# Substitutions in an antibody Fv against KhpA

The target is the bacterial RNA-binding protein KhpA.

Target sequence: MPRSSDLKGLLEFVVKSLVEEPEKVSMNLAEQEKGLVFELRVSEKDRGRIIGKQGKTIKAIRRVLSAAGSGSGKRIFLELVE

Starting Fv, with the heavy chain (HC) and light chain (LC) each numbered sequentially: VH: EVQLVESGGGLVQPGGSLRLSCAASGFTISYYGIHWVRQAPGKGLEWVGWIYLSVSDTDYADSVKGRFTISADTSKNTAYLQMNSLRAEDTAVYYCARQFDLRFYWGQGTLVTVSS VL: DIQMTQSPSSLSASVGDRVTITCRASQDIYDELAWYQQKPGKAPKLLIYSAASLQSGVPSRFSGSGSGTDFTLTISSLQPEDFATYYCQQLEDNPFTFGQGTKVEIK

Here is the predicted structure of the unmutated complex.
Amino acid sequence: MPRSSDLKGLLEFVVKSLVEEPEKVSMNLAEQEKGLVFELRVSEKDRGRIIGKQGKTIKAIRRVLSAAGSGSGKRIFLELVE
Amino acid sequence: EVQLVESGGGLVQPGGSLRLSCAASGFTISYYGIHWVRQAPGKGLEWVGWIYLSVSDTDYADSVKGRFTISADTSKNTAYLQMNSLRAEDTAVYYCARQFDLRFYWGQGTLVTVSS
Amino acid sequence: DIQMTQSPSSLSASVGDRVTITCRASQDIYDELAWYQQKPGKAPKLLIYSAASLQSGVPSRFSGSGSGTDFTLTISSLQPEDFATYYCQQLEDNPFTFGQGTKVEIK
Repeated sequence: MPRSSDLKGLLEFVVKSLVEEPEKVSMNLAEQEKGLVFELRVSEKDRGRIIGKQGKTIKAIRRVLSAAGSGSGKRIFLELVE
Repeated sequence: EVQLVESGGGLVQPGGSLRLSCAASGFTISYYGIHWVRQAPGKGLEWVGWIYLSVSDTDYADSVKGRFTISADTSKNTAYLQMNSLRAEDTAVYYCARQFDLRFYWGQGTLVTVSS
Repeated sequence: DIQMTQSPSSLSASVGDRVTITCRASQDIYDELAWYQQKPGKAPKLLIYSAASLQSGVPSRFSGSGSGTDFTLTISSLQPEDFATYYCQQLEDNPFTFGQGTKVEIK
């Protein structure tokens, strides 16, 4: 079962593989009342690559994150931040 | 500061056409989804459609497909809603909104009245 | 299309009351739901995104909960400025539909 640090690494790898400016990718893990929040920053030019048509790319990433973290006992969120 | 300013609303007869503008400042429109949402007087909010240039995507609500077209001019940082074959039920305040992930940032709206 | 059903359509409440508004989606929308406040003549104002995330600058008396198909907006202690119409919106799939609204009125 992956730990939250393992999930963070997985997400960073996936996101960096999708973007043109991987050096501008950063991810912060925050514990909030609602659960664990992965706060993702990418360059403004790369936001479309992460979101994808009809939001399908970021939704797929969220589904993978949710599935990989289902054993953690916490709700897990991915937020794209400015 | 993120701002969206709609303009171009007014009175138009049924069957007529009108073009709304959504002037953006504080961000580059081609990097975000730009939505149009309308609200008939005393009624709820109805999504009209969107454009997202960087992913080459547009889409429309069934109620306006074939009659409305969303476009953008990146040199003016402005999105447009071209409304053709207008009907009385198209009377509404029209808002544009910038989508950032799961968040909408709204303009102030512009009123379109379709009446004989 | 994903249908969003709000309940109640309207309610009357007093300052200080706890107010709960619900929103139900016709299919799973995960956590892809927003709540808005709208006052007459104004654009909707975002309160809650991602079902439970509080927008910056929004008072902490507002909270959201739920996932899947059932969602709740709670105002823990109603203030005079909170009398407004509230809307939910799903962002799972086009068209990004709204609930019909809940009007919160002073008793």

Nothing here is measured in a lab: the structures are computed, and each effect is judged from the predicted interface.

## Trial 1: HC D57S/R98Y/L102Y

The predicted binding call for HC D57S/R98Y/L102Y is a large loss against the starting design, which remains the incumbent. HC Ser57 still touches target Lys53 but lacks the aspartate's hydrogen bond to the target Gln54 backbone. HC Tyr98 gives up the arginine's salt bridge to target Glu82. These losses probably outweigh the new hydrogen bonds from HC Tyr102 to target Arg62 and from HC Arg103 to the target Leu80 backbone.

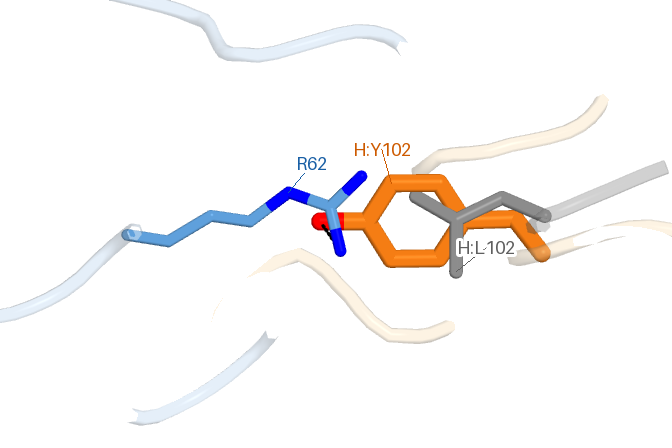
HC L102Y beside target Arg62, with the old side chain gray, the new one orange and the target blue. Only one of the repeated predictions is pictured each time, with dashes for its possible hydrogen bonds; a bond that most other predictions lack is treated as absent in the text.

## Trial 2: HC S30R

With HC S30R, the Fv is predicted to bind about as strongly as the incumbent. Neither serine nor arginine at this CDR-H1 position holds a contact with the target, so the added charge seems to find no partner. The incumbent stays.

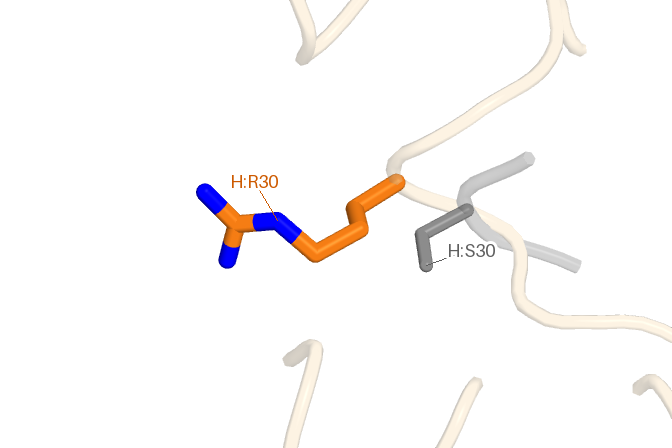
HC S30R, with no target residue near enough to draw.

## Trial 3: HC S56G/F100H/D101Y

In a word, the prediction for HC S56G/F100H/D101Y is worse. Hydrogen bonds form from the HC Gly56 backbone to target Lys53, and from HC His100 and HC Tyr101 to the target backbone. However, replacing HC Asp101 removes the CDR-H3 salt bridge to target Arg62. LC Glu32 now pairs with that arginine, but may be a poor stand-in. The set is dropped.

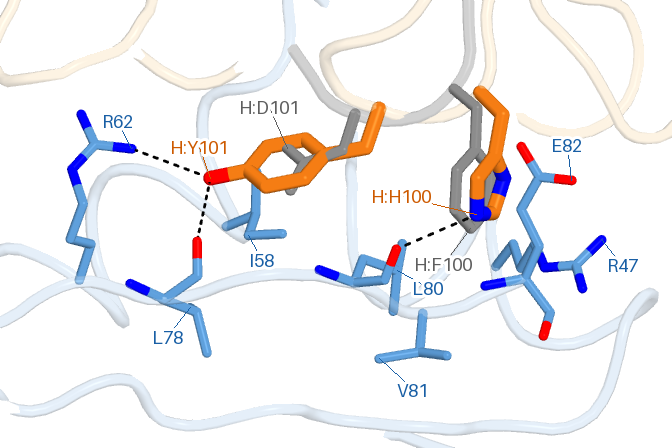
HC F100H/D101Y among target Arg47, Ile58, Arg62, Leu78, Leu80 and Glu82.

## Trial 4: HC Y31F/R103L and LC S50R

The Fv carrying HC Y31F/R103L and LC S50R underperforms the incumbent in modelled binding and is set aside. HC Phe31 lies against target Glu44 and Lys45 as the tyrosine did, while HC Leu103 loses a faint contact with target Leu80. The likelier problem is LC Arg50, which brings a positive charge from CDR-L2 up against target Arg62.

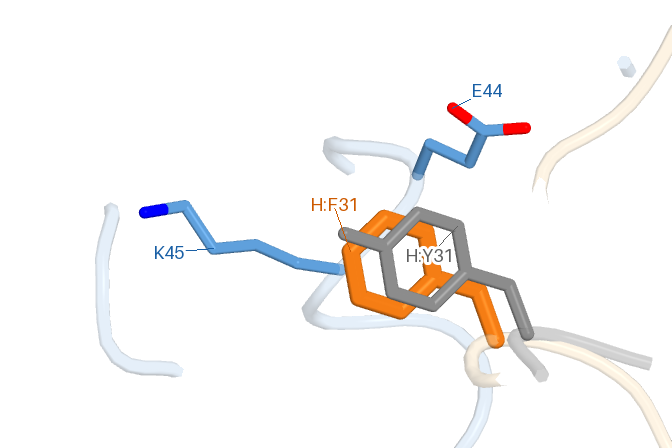
HC Y31F beside target Glu44 and Lys45.

## Trial 5: HC D101E and LC S50V

When introduced together, HC D101E and LC S50V are predicted to impair binding severely, and neither is kept. HC Glu101 retains the salt bridge to target Arg62 and also reaches target Ile58 and the Leu80 backbone. LC Val50, like the serine, has no lasting contact. The longer acid might strain CDR-H3, but the contacts do not explain the loss.

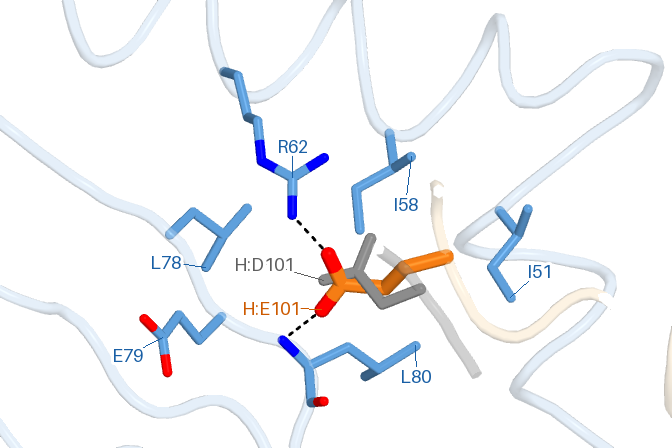
HC D101E among target Ile51, Ile58, Arg62, Leu78, Glu79 and Leu80.

## Trial 6: HC T58I and LC L91S

The computed binding call for HC T58I with LC L91S is a gain, and this design becomes the incumbent. HC position 58 stays off the target, and LC Ser91 keeps the backbone hydrogen bond to target Lys59. The differences appear in CDR-H3, where HC Leu102 settles against target Arg62 and HC Arg103 bonds to the target Leu80 backbone. This suggests an indirect effect on loop position, which cannot be assigned to either substitution alone.

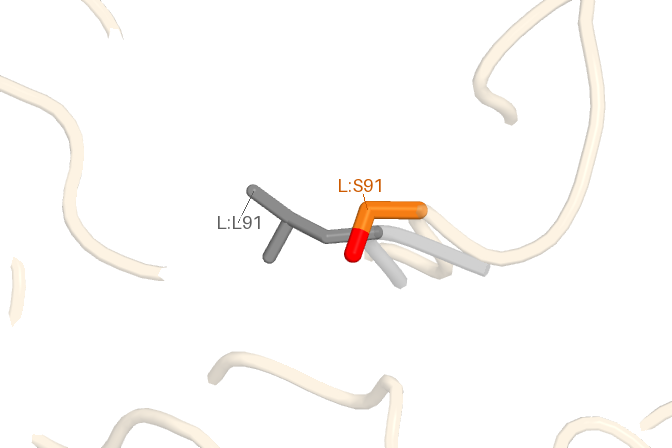
LC L91S, with no target residue close enough to show.

## Trial 7: HC Y52W/D57Q

With HC Y52W/D57Q, the Fv is expected to bind more weakly than the incumbent, which stays. HC Trp52 touches target Gly48 as well as Ile51, but HC Gln57 loses the hydrogen bond to the target Gln54 backbone. HC Trp50 also parts from target Gln54, and HC Val55 from target Gly52 and Lys53. The larger side chains may push CDR-H2 off this target loop.

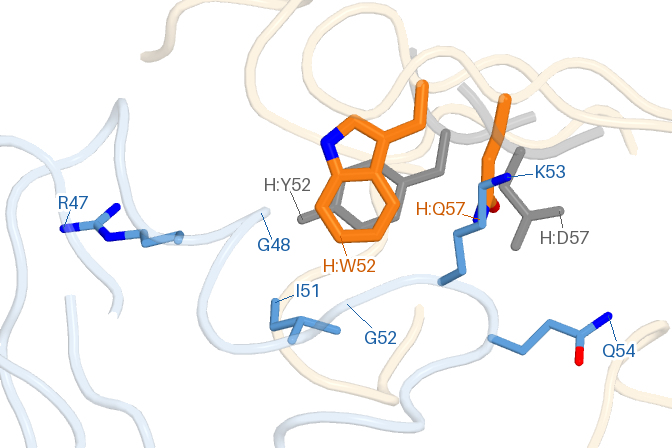
HC Y52W/D57Q near target Arg47, Gly48 and Ile51 through Gln54.

## Trial 8: LC Y30Q/D31E

The one-word prediction for LC Y30Q/D31E is neutral, so the pair is not adopted. LC Gln30 rests on target Arg63 as the tyrosine did, and LC Glu31 preserves the aspartate's salt bridge to target Arg75. CDR-L1 seems to accept replacements that do the same job, even though packing at target Arg62 and Glu79 loosens.

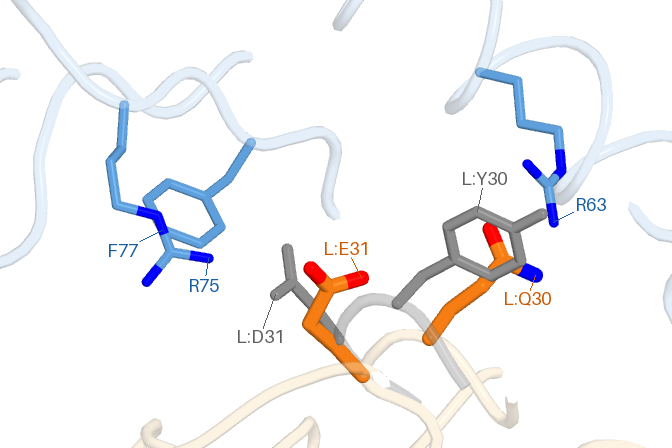
LC Y30Q/D31E near target Arg63, Arg75 and Phe77.

## Trial 9: HC Y105F and LC D31S/S91V

The variant with HC Y105F and LC D31S/S91V falls short of the incumbent in predicted binding and is dropped. LC Ser31 loses the salt bridge to target Arg75, and HC Phe105 no longer grazes target Glu82. LC Val91 keeps its backbone bond to target Lys59. Further away, HC Asp57 and HC Asp101 lose their hydrogen bonds to the target backbone. A new salt bridge from LC Glu92 to target Lys59 apparently cannot compensate.

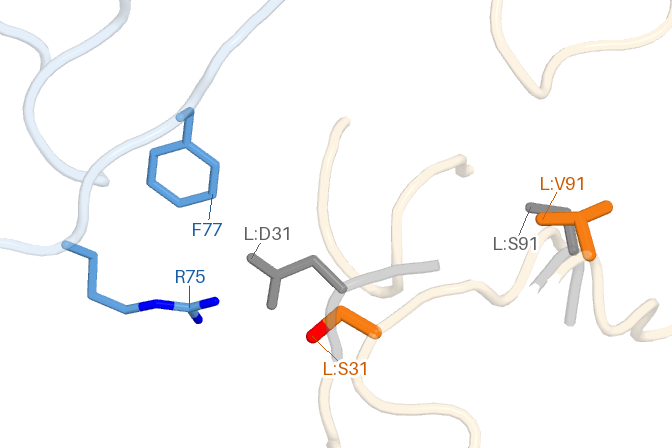
LC D31S/S91V with target Arg75 and Phe77.

## Trial 10: HC R98N and LC D31Q/S91E

Introducing HC R98N and LC D31Q/S91E impairs modelled binding, so the incumbent stands. HC Asn98 loses the salt bridge to target Glu82, and LC Gln31 trades the one to target Arg75 for a hydrogen bond. LC Glu91 still holds target Lys59 only through its backbone. The lost charge pairs are a plausible cause, along with HC Phe100 slipping off target Leu80 and Val81.

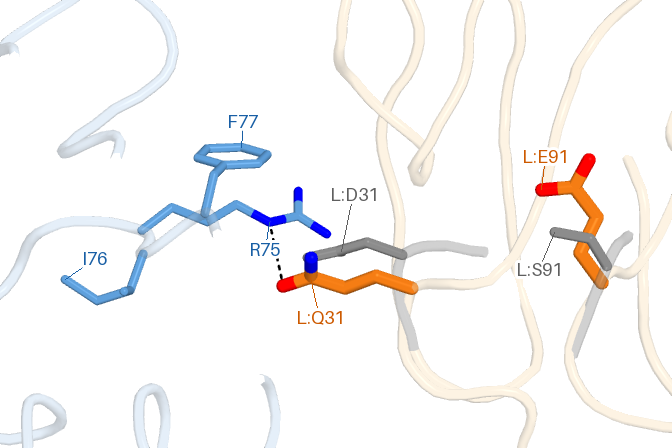
LC D31Q/S91E with target Arg75, Ile76 and Phe77.

## Trial 11: LC A52V

The predicted binding call for LC A52V is a gain, and it is carried forward. Alanine at this CDR-L2 position touches only target Lys34, whereas valine also reaches target Phe77. The branched side chain probably helps by covering part of that aromatic ring on the target's strand.

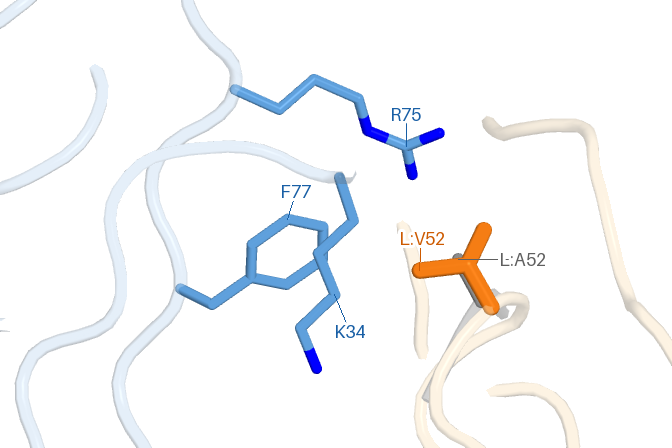
LC A52V beside target Lys34, Arg75 and Phe77.

## Trial 12: HC S30R/F104I and LC F96Y

With HC S30R/F104I and LC F96Y, the Fv is predicted to bind more strongly than the incumbent and replaces it. None of these positions has a persistent target contact before or after, though LC Ser53 now leans on target Lys34. The contacts leave the gain largely unexplained. Since HC S30R was neutral alone, the other substitutions may be responsible, perhaps by adjusting how the chains fit together.

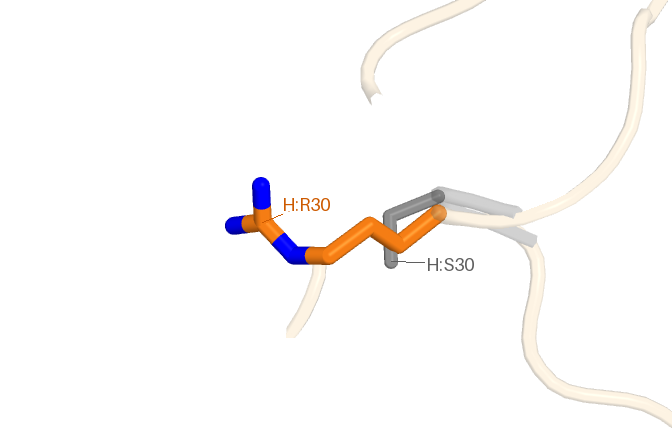
HC S30R, with no target residue within drawing range.

## Trial 13: HC L102T

Summed up in a word, the computed effect of HC L102T is neutral. Leucine lies against target Arg62, while the smaller threonine only brushes it, suggesting that this packing contributes little. The incumbent keeps its leucine.

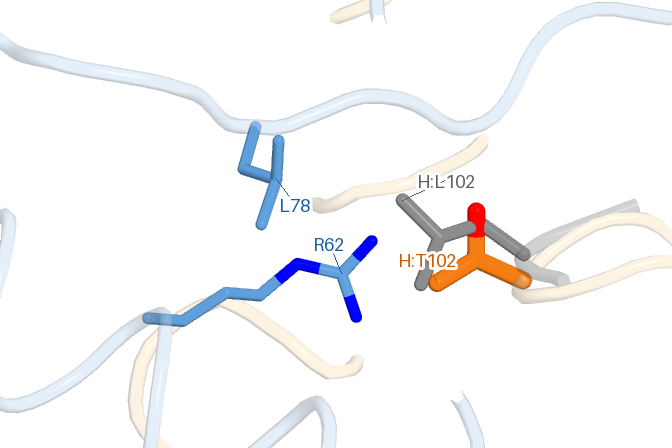
HC L102T near target Arg62 and Leu78.

## Trial 14: HC G33I/F100A/Y105M

The Fv carrying HC G33I/F100A/Y105M outperforms the incumbent in predicted binding and takes its place. HC Phe100 spanned target Arg47, Leu80, Val81 and Glu82, and alanine keeps only the last. HC positions 33 and 105 remain without stable contacts. Meanwhile, HC Tyr32 shifts its hydrogen bond from target Arg47 to Glu44 and nestles against both. Redistributing bulk may seat CDR-H1 better on this helix, but no substitution is isolated.

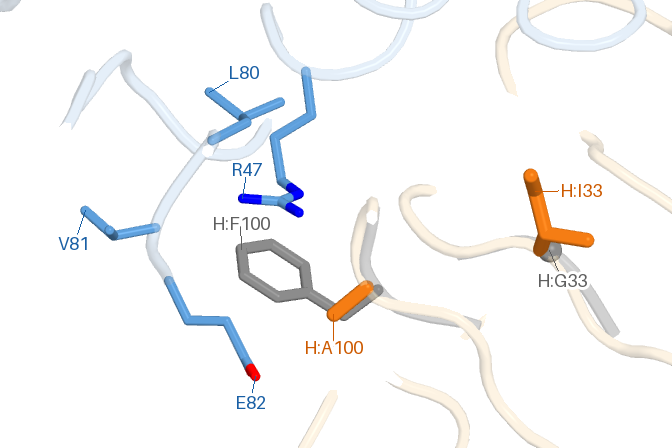
HC G33I/F100A with target Arg47, Leu80, Val81 and Glu82.

## Trial 15: HC S56V

When introduced into the incumbent, HC S56V has essentially no effect on modelled binding and is not kept. Serine and valine both just skim target Lys53, so the extra hydrophobic surface in CDR-H2 probably has little to cover.

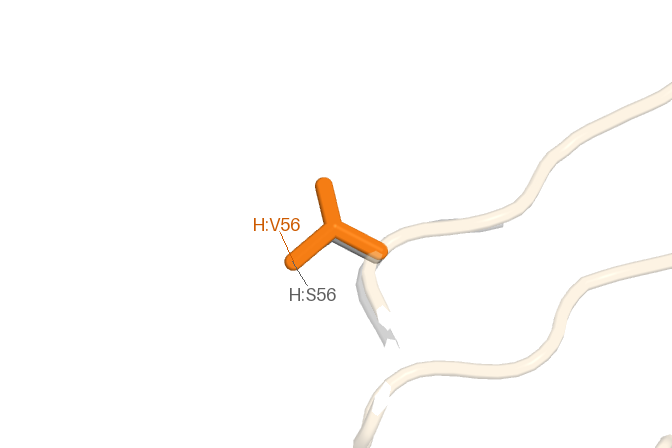
HC S56V, with no target residue near enough to show.

## Trial 16: HC I33L/A100L and LC V52A

The computed binding call for HC I33L/A100L with LC V52A is a loss, and the incumbent stays. LC Ala52 loses target Phe77 and scarcely reaches Lys34, undoing a substitution that helped alone. HC Leu33 grazes target Ile51 and HC Leu100 extends to target Arg47, while HC Tyr32 leaves target Glu44 and Arg47 for Glu82. Both the reversion and the displaced tyrosine may contribute.

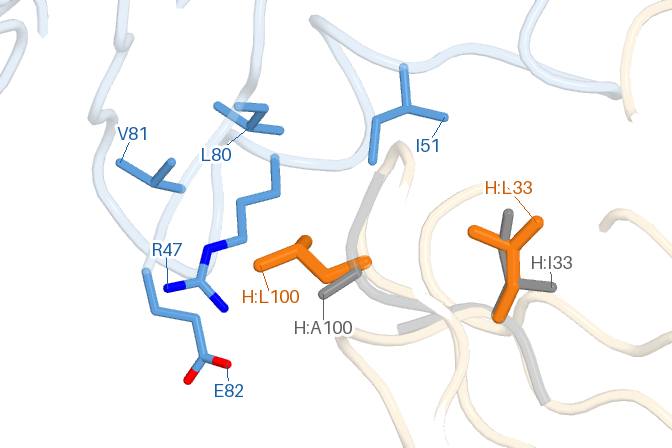
HC I33L/A100L among target Arg47, Ile51, Leu80, Val81 and Glu82.

## The resulting design

The overall best comes from trial 14 and carries HC S30R/G33I/T58I/F100A/F104I/Y105M and LC A52V/L91S/F96Y. Its predicted binding is far better than the starting design's, and its interface is modelled with confidence.

Final sequence: VH: EVQLVESGGGLVQPGGSLRLSCAASGFTIRYYIIHWVRQAPGKGLEWVGWIYLSVSDIDYADSVKGRFTISADTSKNTAYLQMNSLRAEDTAVYYCARQADLRIMWGQGTLVTVSS VL: DIQMTQSPSSLSASVGDRVTITCRASQDIYDELAWYQQKPGKAPKLLIYSAVSLQSGVPSRFSGSGSGTDFTLTISSLQPEDFATYYCQQSEDNPYTFGQGTKVEIK

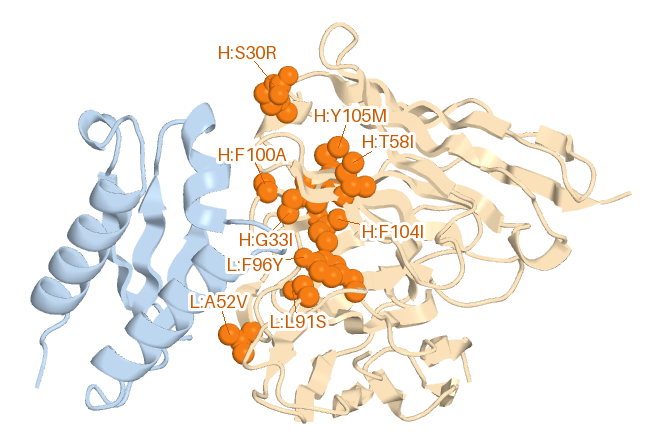
The whole final complex, with the target pale blue, the binder pale orange and side chains that differ from the start as orange spheres.

## What KhpA wants from a binder

The predictions favor matched charges: HC Asp101 against target Arg62, LC Glu92 against target Arg63, HC Arg98 against target Glu82 and HC Arg103 against target Glu79. Either acid at LC position 31 serves target Arg75 in intermediate designs, although that pairing is not among the final contacts.

They also favor a close fit. HC Tyr31 and HC Tyr32 lay aromatic rings on the target helix around Glu44, while CDR-H2 follows target Gly48 through Gln54, with the short HC Asp57 bonding to the backbone. A small branched hydrophobe at LC position 52, reaching target Phe77, is the only gain traced to a single substitution. Alanine suffices at HC position 100 alongside HC Ile33 and HC Met105, and positions away from the target are worth varying.

The predictions disfavor designs that replace HC Asp57, HC Arg98 or HC Asp101, remove the acid at LC position 31, or put a positive charge beside target Arg62. These cautions are inferred from combined substitutions. Added contacts alone are a poor guide, since several variants gain them and still lose predicted binding.